A phenylalanine sat on one of the strands that formed our binding site, among acidic and amide side chains, with a second stretch of strand nearby that alternated hydrophobic and charged residues. The target was the sporulation protein YabP from Eubacteriales, and the binder was a nanobody. Every structure and effect here was computed by comparing predicted interfaces, and none was measured.

The target sequence: MVDPKITNEAKASHNLILNNRKKADMTGVTDVDNFNEDYILLHTELGYMEIRGSSLRIVKLDVENKKLSVEGEIAAIIYDDKSAKKATKGFWGK

The starting nanobody: QVQLVESGGGLVQPGGSLRLSCVDSRSGVTYVLINWYRQAPGKERELVAALVFDRRTNYADSVKGRFTISRDNAKNTVYLQMRDLKPEDTAVYYCNLVARSTGEPTPWGQGTQVTVSS

Modelled complex:
Amino acid sequence: MVDPKITNEAKASHNLILNNRKKADMTGVTDVDNFNEDYILLHTELGYMEIRGSSLRIVKLDVENKKLSVEGEIAAIIYDDKSAKKATKGFWGK
Amino acid sequence: QVQLVESGGGLVQPGGSLRLSCVDSRSGVTYVLINWYRQAPGKERELVAALVFDRRTNYADSVKGRFTISRDNAKNTVYLQMRDLKPEDTAVYYCNLVARSTGEPTPWGQGTQVTVSS
Repeated sequence: MVDPKITNEAKASHNLILNNRKKADMTGVTDVDNFNEDYILLHTELGYMEIRGSSLRIVKLDVENKKLSVEGEIAAIIYDDKSAKKATKGFWGK
Repeated sequence: QVQLVESGGGLVQPGGSLRLSCVDSRSGVTYVLINWYRQAPGKERELVAALVFDRRTNYADSVKGRFTISRDNAKNTVYLQMRDLKPEDTAVYYCNLVARSTGEPTPWGQGTQVTVSS
């Protein structure tokens, strides 16, 4: 995080920090689509994303600042490139 | 000042039921995330149930169909209804809440002991 004062349109709207594959701290998260201990499906300002792993859980959720944190054993973080323009598409098999 | 108190645990026979409560001392709090965890002796704390935005729930596979998260906003209380309890459910149970105003989880409480034995 660089500056707490953010203009509407000057900054990147989604960032992710992955710590030891056990914690992911994210900005620019706009919705939680579905989740369980094996995967978490999120809407971000850069499109739909999926976190895959085991023992996954959402531990922080700041709606006003669009922040979300996940803990668990993180195996993969996957973005849907097609959804970057249309954030309403489901990910494979849905 | 945030103080969470878990209660409702006890000794119960296999197949029995308990309803755990989690009381927040604050009034008028809107929760965006409600998590229930448990910790058995010698094991790490594990998530057993989660509720996001009062509409999306998930349960650990080991408790799915037997446990239910709910809340009573008038009493500022969160519940975990446990049915068909098994010896494997023996643990200290903790709630952890995230208020809309803070986005951060509450500090851990002391938890409430659930013991399932014949």

We count straight along each chain, without antibody numbering. That phenylalanine was the target's F35, and at the start the nanobody's CDR2 covered it and reached the target's D31 and D33. CDR1 and CDR3 met the other stretch, from target I58 to V63. All replacements were in the nanobody, and each variant was built on the best design up to then, the working design.

We begin in CDR3, with V98I, G103N and P105I. This variant was predicted to bind far more tightly than the starting nanobody, and it became the working design. Binder I98 rested against target K60 and L61, where valine had only grazed the strand. N103 kept glycine's backbone hydrogen bond to target L61 and added a hydrogen bond to D62. I105 paired its backbone with target V59, plausibly because isoleucine has the amide hydrogen that proline lacks. The pose also shifted, bringing binder L33 and L47 onto target F35, so no single replacement could take the credit.

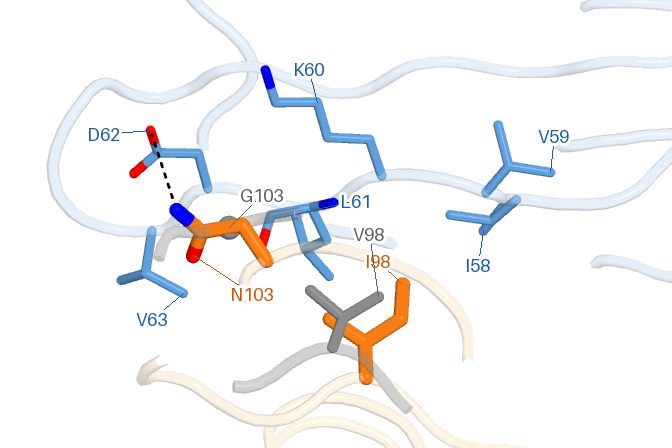
G103N and V98I beside target I58 to V63, with old side chains in gray, new ones in orange and target residues in blue. In every panel, a dashed line is a polar contact in that particular model; a bond that most other predictions lack is treated as absent in the text.

With R56K and N103Y, predicted engagement with the target remained about steady, and the working design stayed as it was. In CDR2, lysine preserved arginine's salt bridge to target D31 and its hydrogen bond to the backbone of target V32. In CDR3, tyrosine gave up the hydrogen bond to target D62 but lay against K60 and D62, keeping the backbone pairing with L61. Similar contacts may explain the similar result.

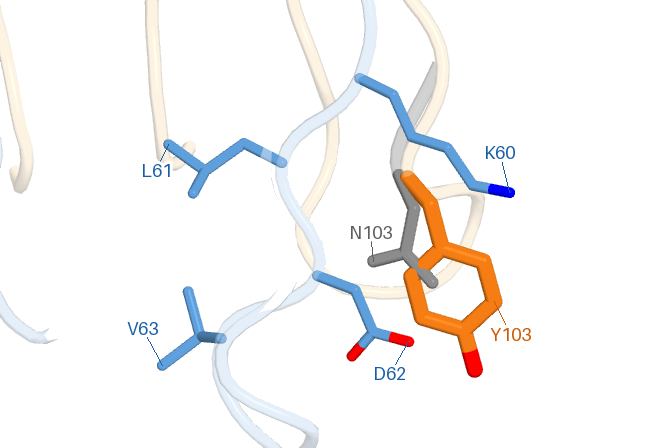
N103Y beside target K60, L61, D62 and V63.

The modelled affinity conferred by F53G and N58I, both in CDR2, exceeded that of the working design, and both were carried forward. Glycine surrendered the phenylalanine's contacts with target L61 and V63. At binder position 58, a hydrogen bond to the backbone of target F35 gave way to isoleucine lying against N34 and F35. A hydrocarbon side chain is a natural neighbor for that ring, though the two replacements were not tested apart.

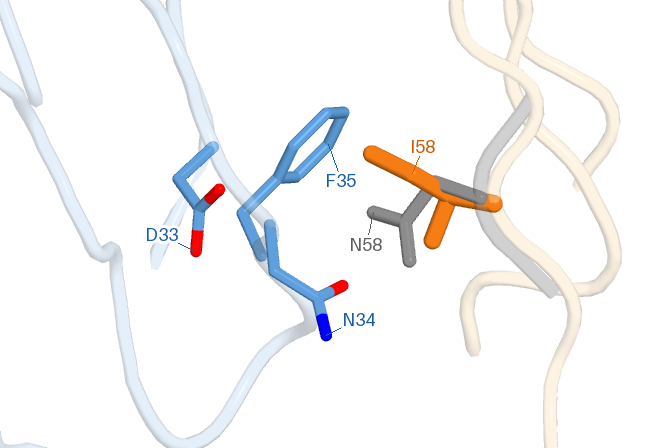
N58I beside target D33, N34 and F35.

The variant with L33I, R56K and I58M was expected to bind less tightly than the working design, and was set aside. In CDR1, isoleucine kept leucine's contact with target I58 but traded F35 for L61. Lysine this time made no salt bridge to target D31, bonding instead to the backbone of V32 and D33. Methionine touched the same target residues as the isoleucine it replaced. Any of the three could have contributed.

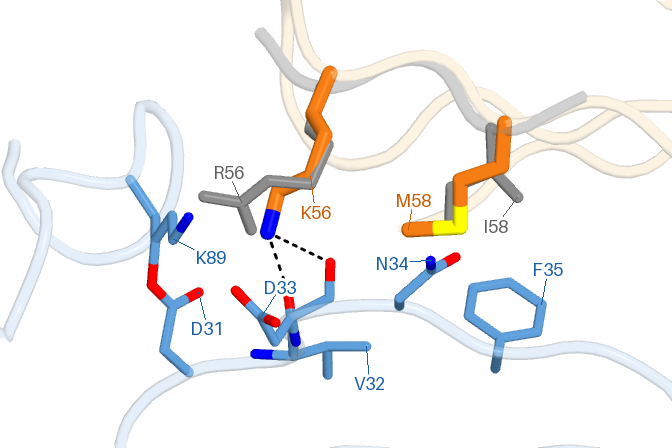
R56K and I58M beside target D31 to F35 and K89.

With L33Y, I58K and N103G, predicted engagement faded sharply, and the variant was dropped. It could not be placed reliably on the target, so we had no new contacts to read. Binder L33 and I58 had both touched target F35, and a bulky ring and a charge may have fitted poorly there. Glycine also removed the side chain that had reached target D62.

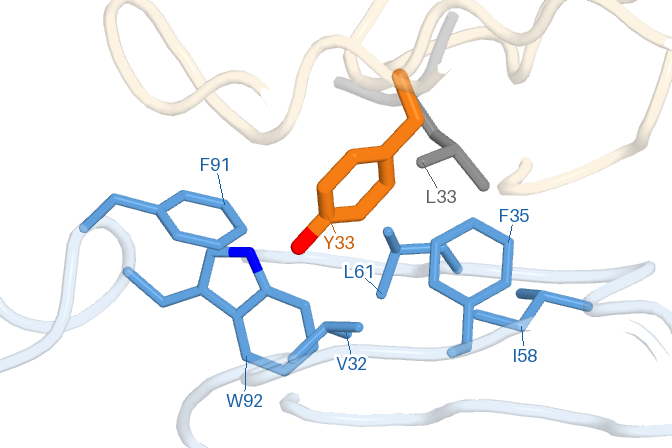
L33Y, with the variant laid onto the earlier design's pose, near target V32, F35, I58, L61, F91 and W92.

The computed affinity with R56N and I105L roughly equalled that of the working design, which we kept. Leucine held the same backbone pairing and contact with target V59. Asparagine lost the salt bridge to target D31 but hydrogen bonded to the backbone of V32 and D33, and binder E104 lost its salt bridge to target K60. Neither charge pair seemed essential, perhaps because exposed charges are also well satisfied by water.

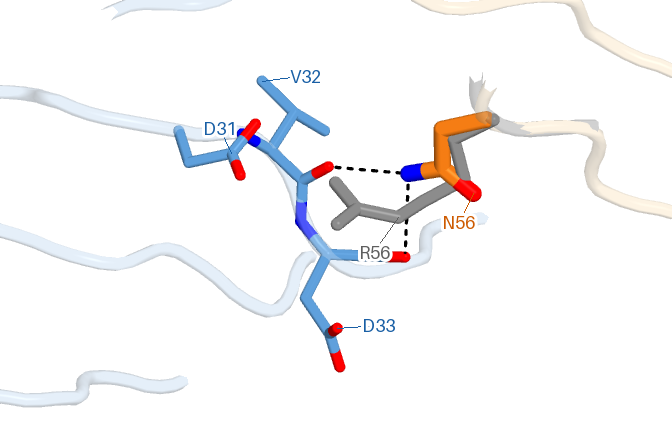
R56N beside target D31, V32 and D33.

The CDR3 variant with S101R, N103G and I105S was predicted to bind more weakly, and was not kept. Binder position 101 made no lasting contact as either serine or arginine. The backbone bonds to target L61 and V59 both survived, but glycine no longer reached D62, and serine offered V59 a smaller, polar surface. That suggested the side chains add something beyond strand pairing, although an indirect effect of the arginine was possible.

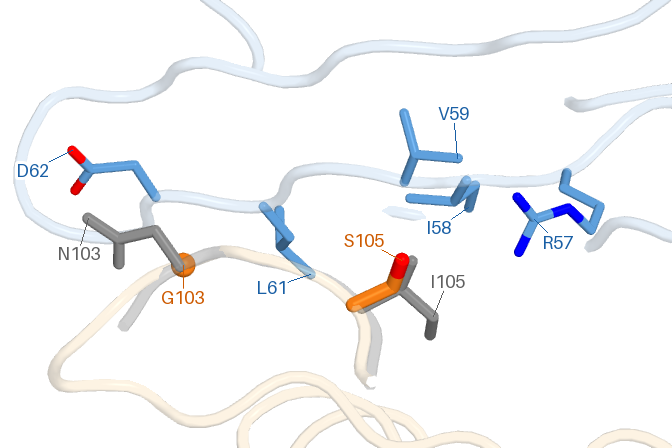
N103G and I105S beside target R57, I58, V59, L61 and D62.

With I58T alone, modelled engagement faded, so the isoleucine stayed. Threonine formed a hydrogen bond to target N34 but gave up the close fit against N34 and F35. Since nothing else was replaced, we could reasonably infer that covering this patch was worth more than the new polar bond.

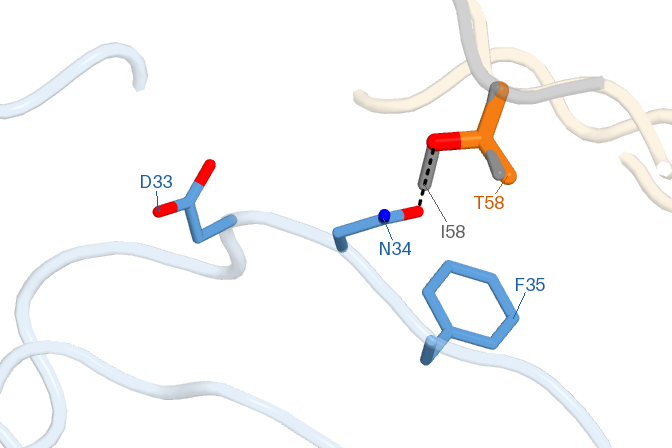
I58T beside target D33, N34 and F35.

The affinity predicted for I98L with I105Y trailed that of the working design by a wide margin, and both were discarded. Leucine still touched target K60 but no longer L61. Tyrosine left target V59 for R57 and I58, and the backbone pairing with V59 disappeared. Binder V32 also lost touch with target V63. New hydrogen bonds appeared, but they apparently could not make up for disturbing the way CDR3 lay along the strand.

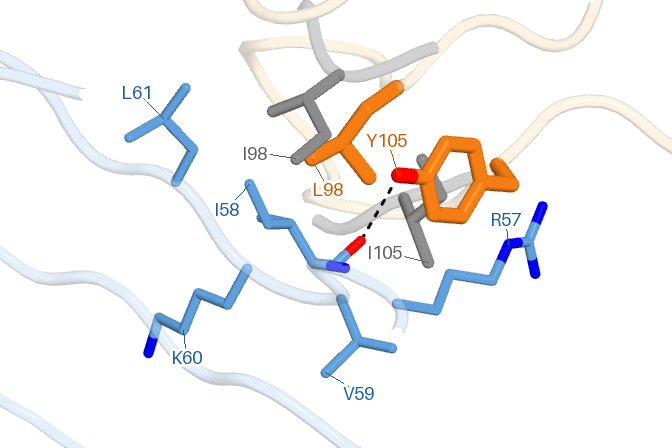
I105Y and I98L beside target R57 to L61.

Taken alone, I58L was expected to bind about as tightly as the working design, which remained unchanged. Leucine lay against target N34 and F35 just as isoleucine had. The patch seemed to accept a branched hydrocarbon of this size, wherever the branch fell.

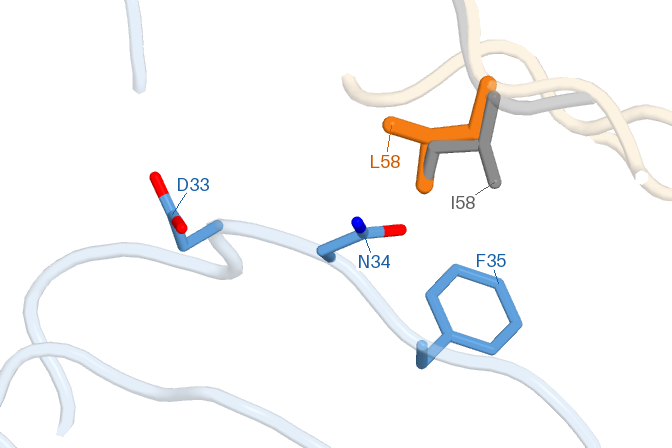
I58L beside target D33, N34 and F35.

With G53V, predicted engagement intensified, and the valine joined the working design. Glycine had only brushed target F91, and valine made no lasting target contact, so its own contacts did not explain the gain. Nearby, however, binder R55 gained a salt bridge to target D31. Valine is much less flexible than glycine and may have steadied CDR2 in a useful shape.

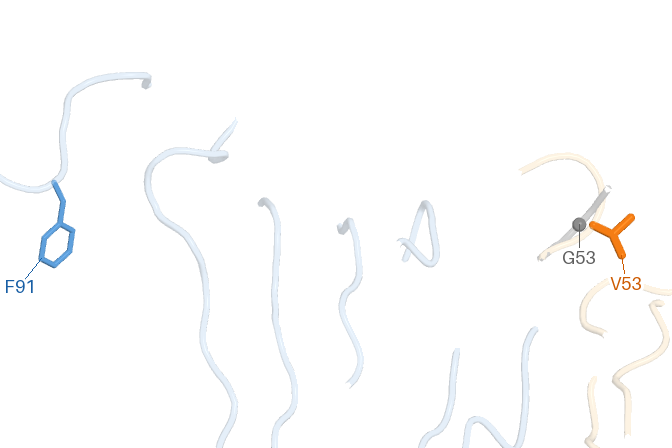
G53V with target F91.

The modelled affinity conferred by N35I and V52Y fell below that of the working design, so neither was kept. Both the isoleucine in CDR1 and the tyrosine in CDR2 gained contact with target F35, and the tyrosine also hydrogen bonded to the backbone of target V32. But binder R56 lost its own bond to that backbone, R55 lost its salt bridge to target D31, and binder L33 left target I58. The added bulk may have displaced useful neighbors.

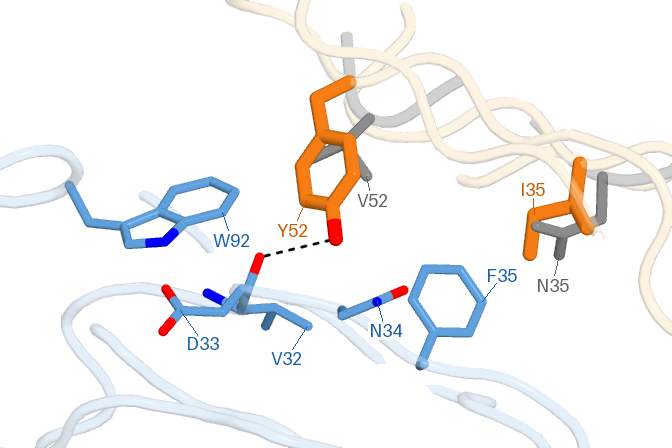
V52Y and N35I beside target V32 to F35 and W92.

On its own, I58F was predicted to bind less tightly, and the isoleucine was retained. Phenylalanine still touched target N34 and F35 and reached D33 as well, so no lost contact accounted for the result. Perhaps a large, flat ring suited this spot less well than a compact branched chain.

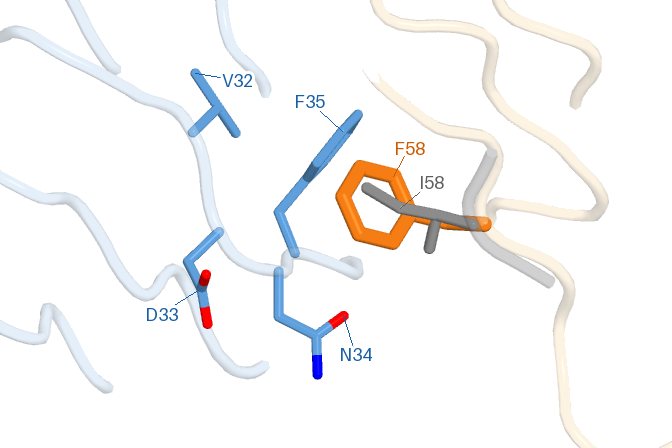
I58F beside target V32, D33, N34 and F35.

With R55Y, R56Q and I58V, computed engagement dropped steeply, and the working design stood. Tyrosine turned from target D31 toward F91 and W92. Glutamine kept the bond to the backbone of target V32, but neither position now formed a salt bridge with D31. Valine touched target F35 but not N34, and binder L33 and V52 each lost a contact. Removing both charges may have been costly, though we could not separate that from the smaller side chain at 58.

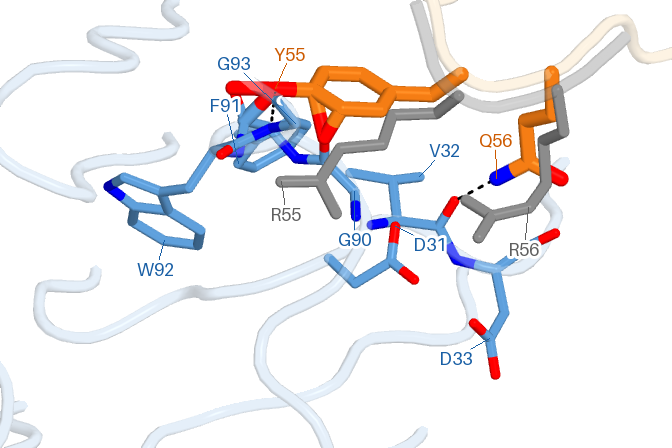
R55Y and R56Q beside target D31 to D33 and G90 to G93.

The affinity expected with A50L and N103V lagged far behind that of the working design, and the pair was abandoned. No dependable arrangement of the complex emerged. Binder A50 had sat against target F35, where leucine may have lacked room, and valine could not supply asparagine's side-chain hydrogen bond to target D62. Either or both might have been responsible.

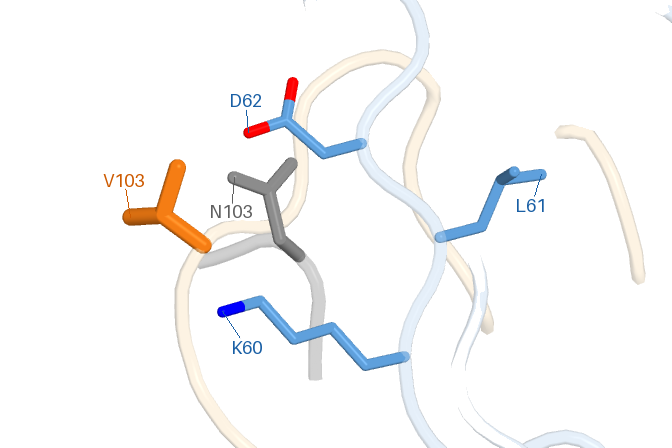
N103V beside target K60, L61 and D62.

The variant with I58M and R100P was predicted to bind much less tightly, and was not adopted. Methionine again kept the contacts with target N34 and F35. Proline erased the arginine's contact and salt bridge with target E64, and could also have bent CDR3. That made it the likelier cause, although methionine was never tested alone.

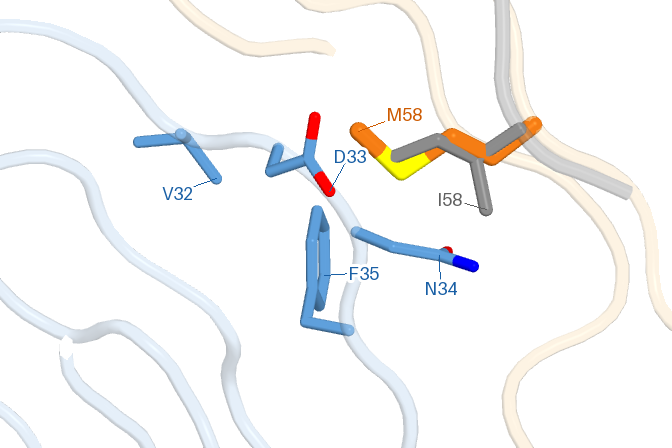
I58M beside target V32, D33, N34 and F35.

The best design overall therefore carried F53V, N58I, V98I, G103N and P105I. It was predicted to bind far more tightly than the starting nanobody, with a confidently modelled interface.

Its sequence: QVQLVESGGGLVQPGGSLRLSCVDSRSGVTYVLINWYRQAPGKERELVAALVVDRRTIYADSVKGRFTISRDNAKNTVYLQMRDLKPEDTAVYYCNLIARSTNEITPWGQGTQVTVSS

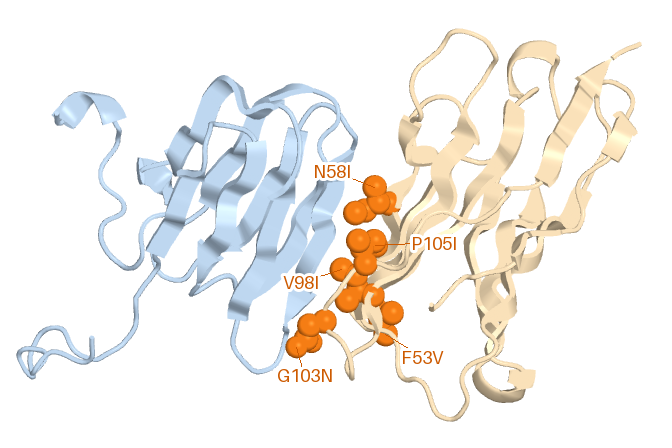
The whole final complex, with the target in pale blue, the binder in pale orange and side chains that differ from the start as orange spheres.

So what did this target want? Around its F35, the predictions favored snug nonpolar cover from binder L33, L47 and A50, with isoleucine or leucine at 58. Threonine and phenylalanine each did worse at 58, and so did combinations that put bulkier residues at binder 33, 50 or 52.

Along the target's V59 to D62, they favored CDR3 backbone pairing at 103 and 105, supported by isoleucine at 98, isoleucine or leucine at 105, and a side chain at 103 that reached D62, such as asparagine or tyrosine. Variants with glycine or valine at 103, or serine or tyrosine at 105, fared worse, always alongside other replacements.

At the acidic edges, the predictions favored keeping binder R100 opposite target E64 and at least one positive charge at 55 or 56 near target D31, though neither was tested in isolation. And at binder position 53 they preferred valine to glycine, even though it made no steady contact with the target.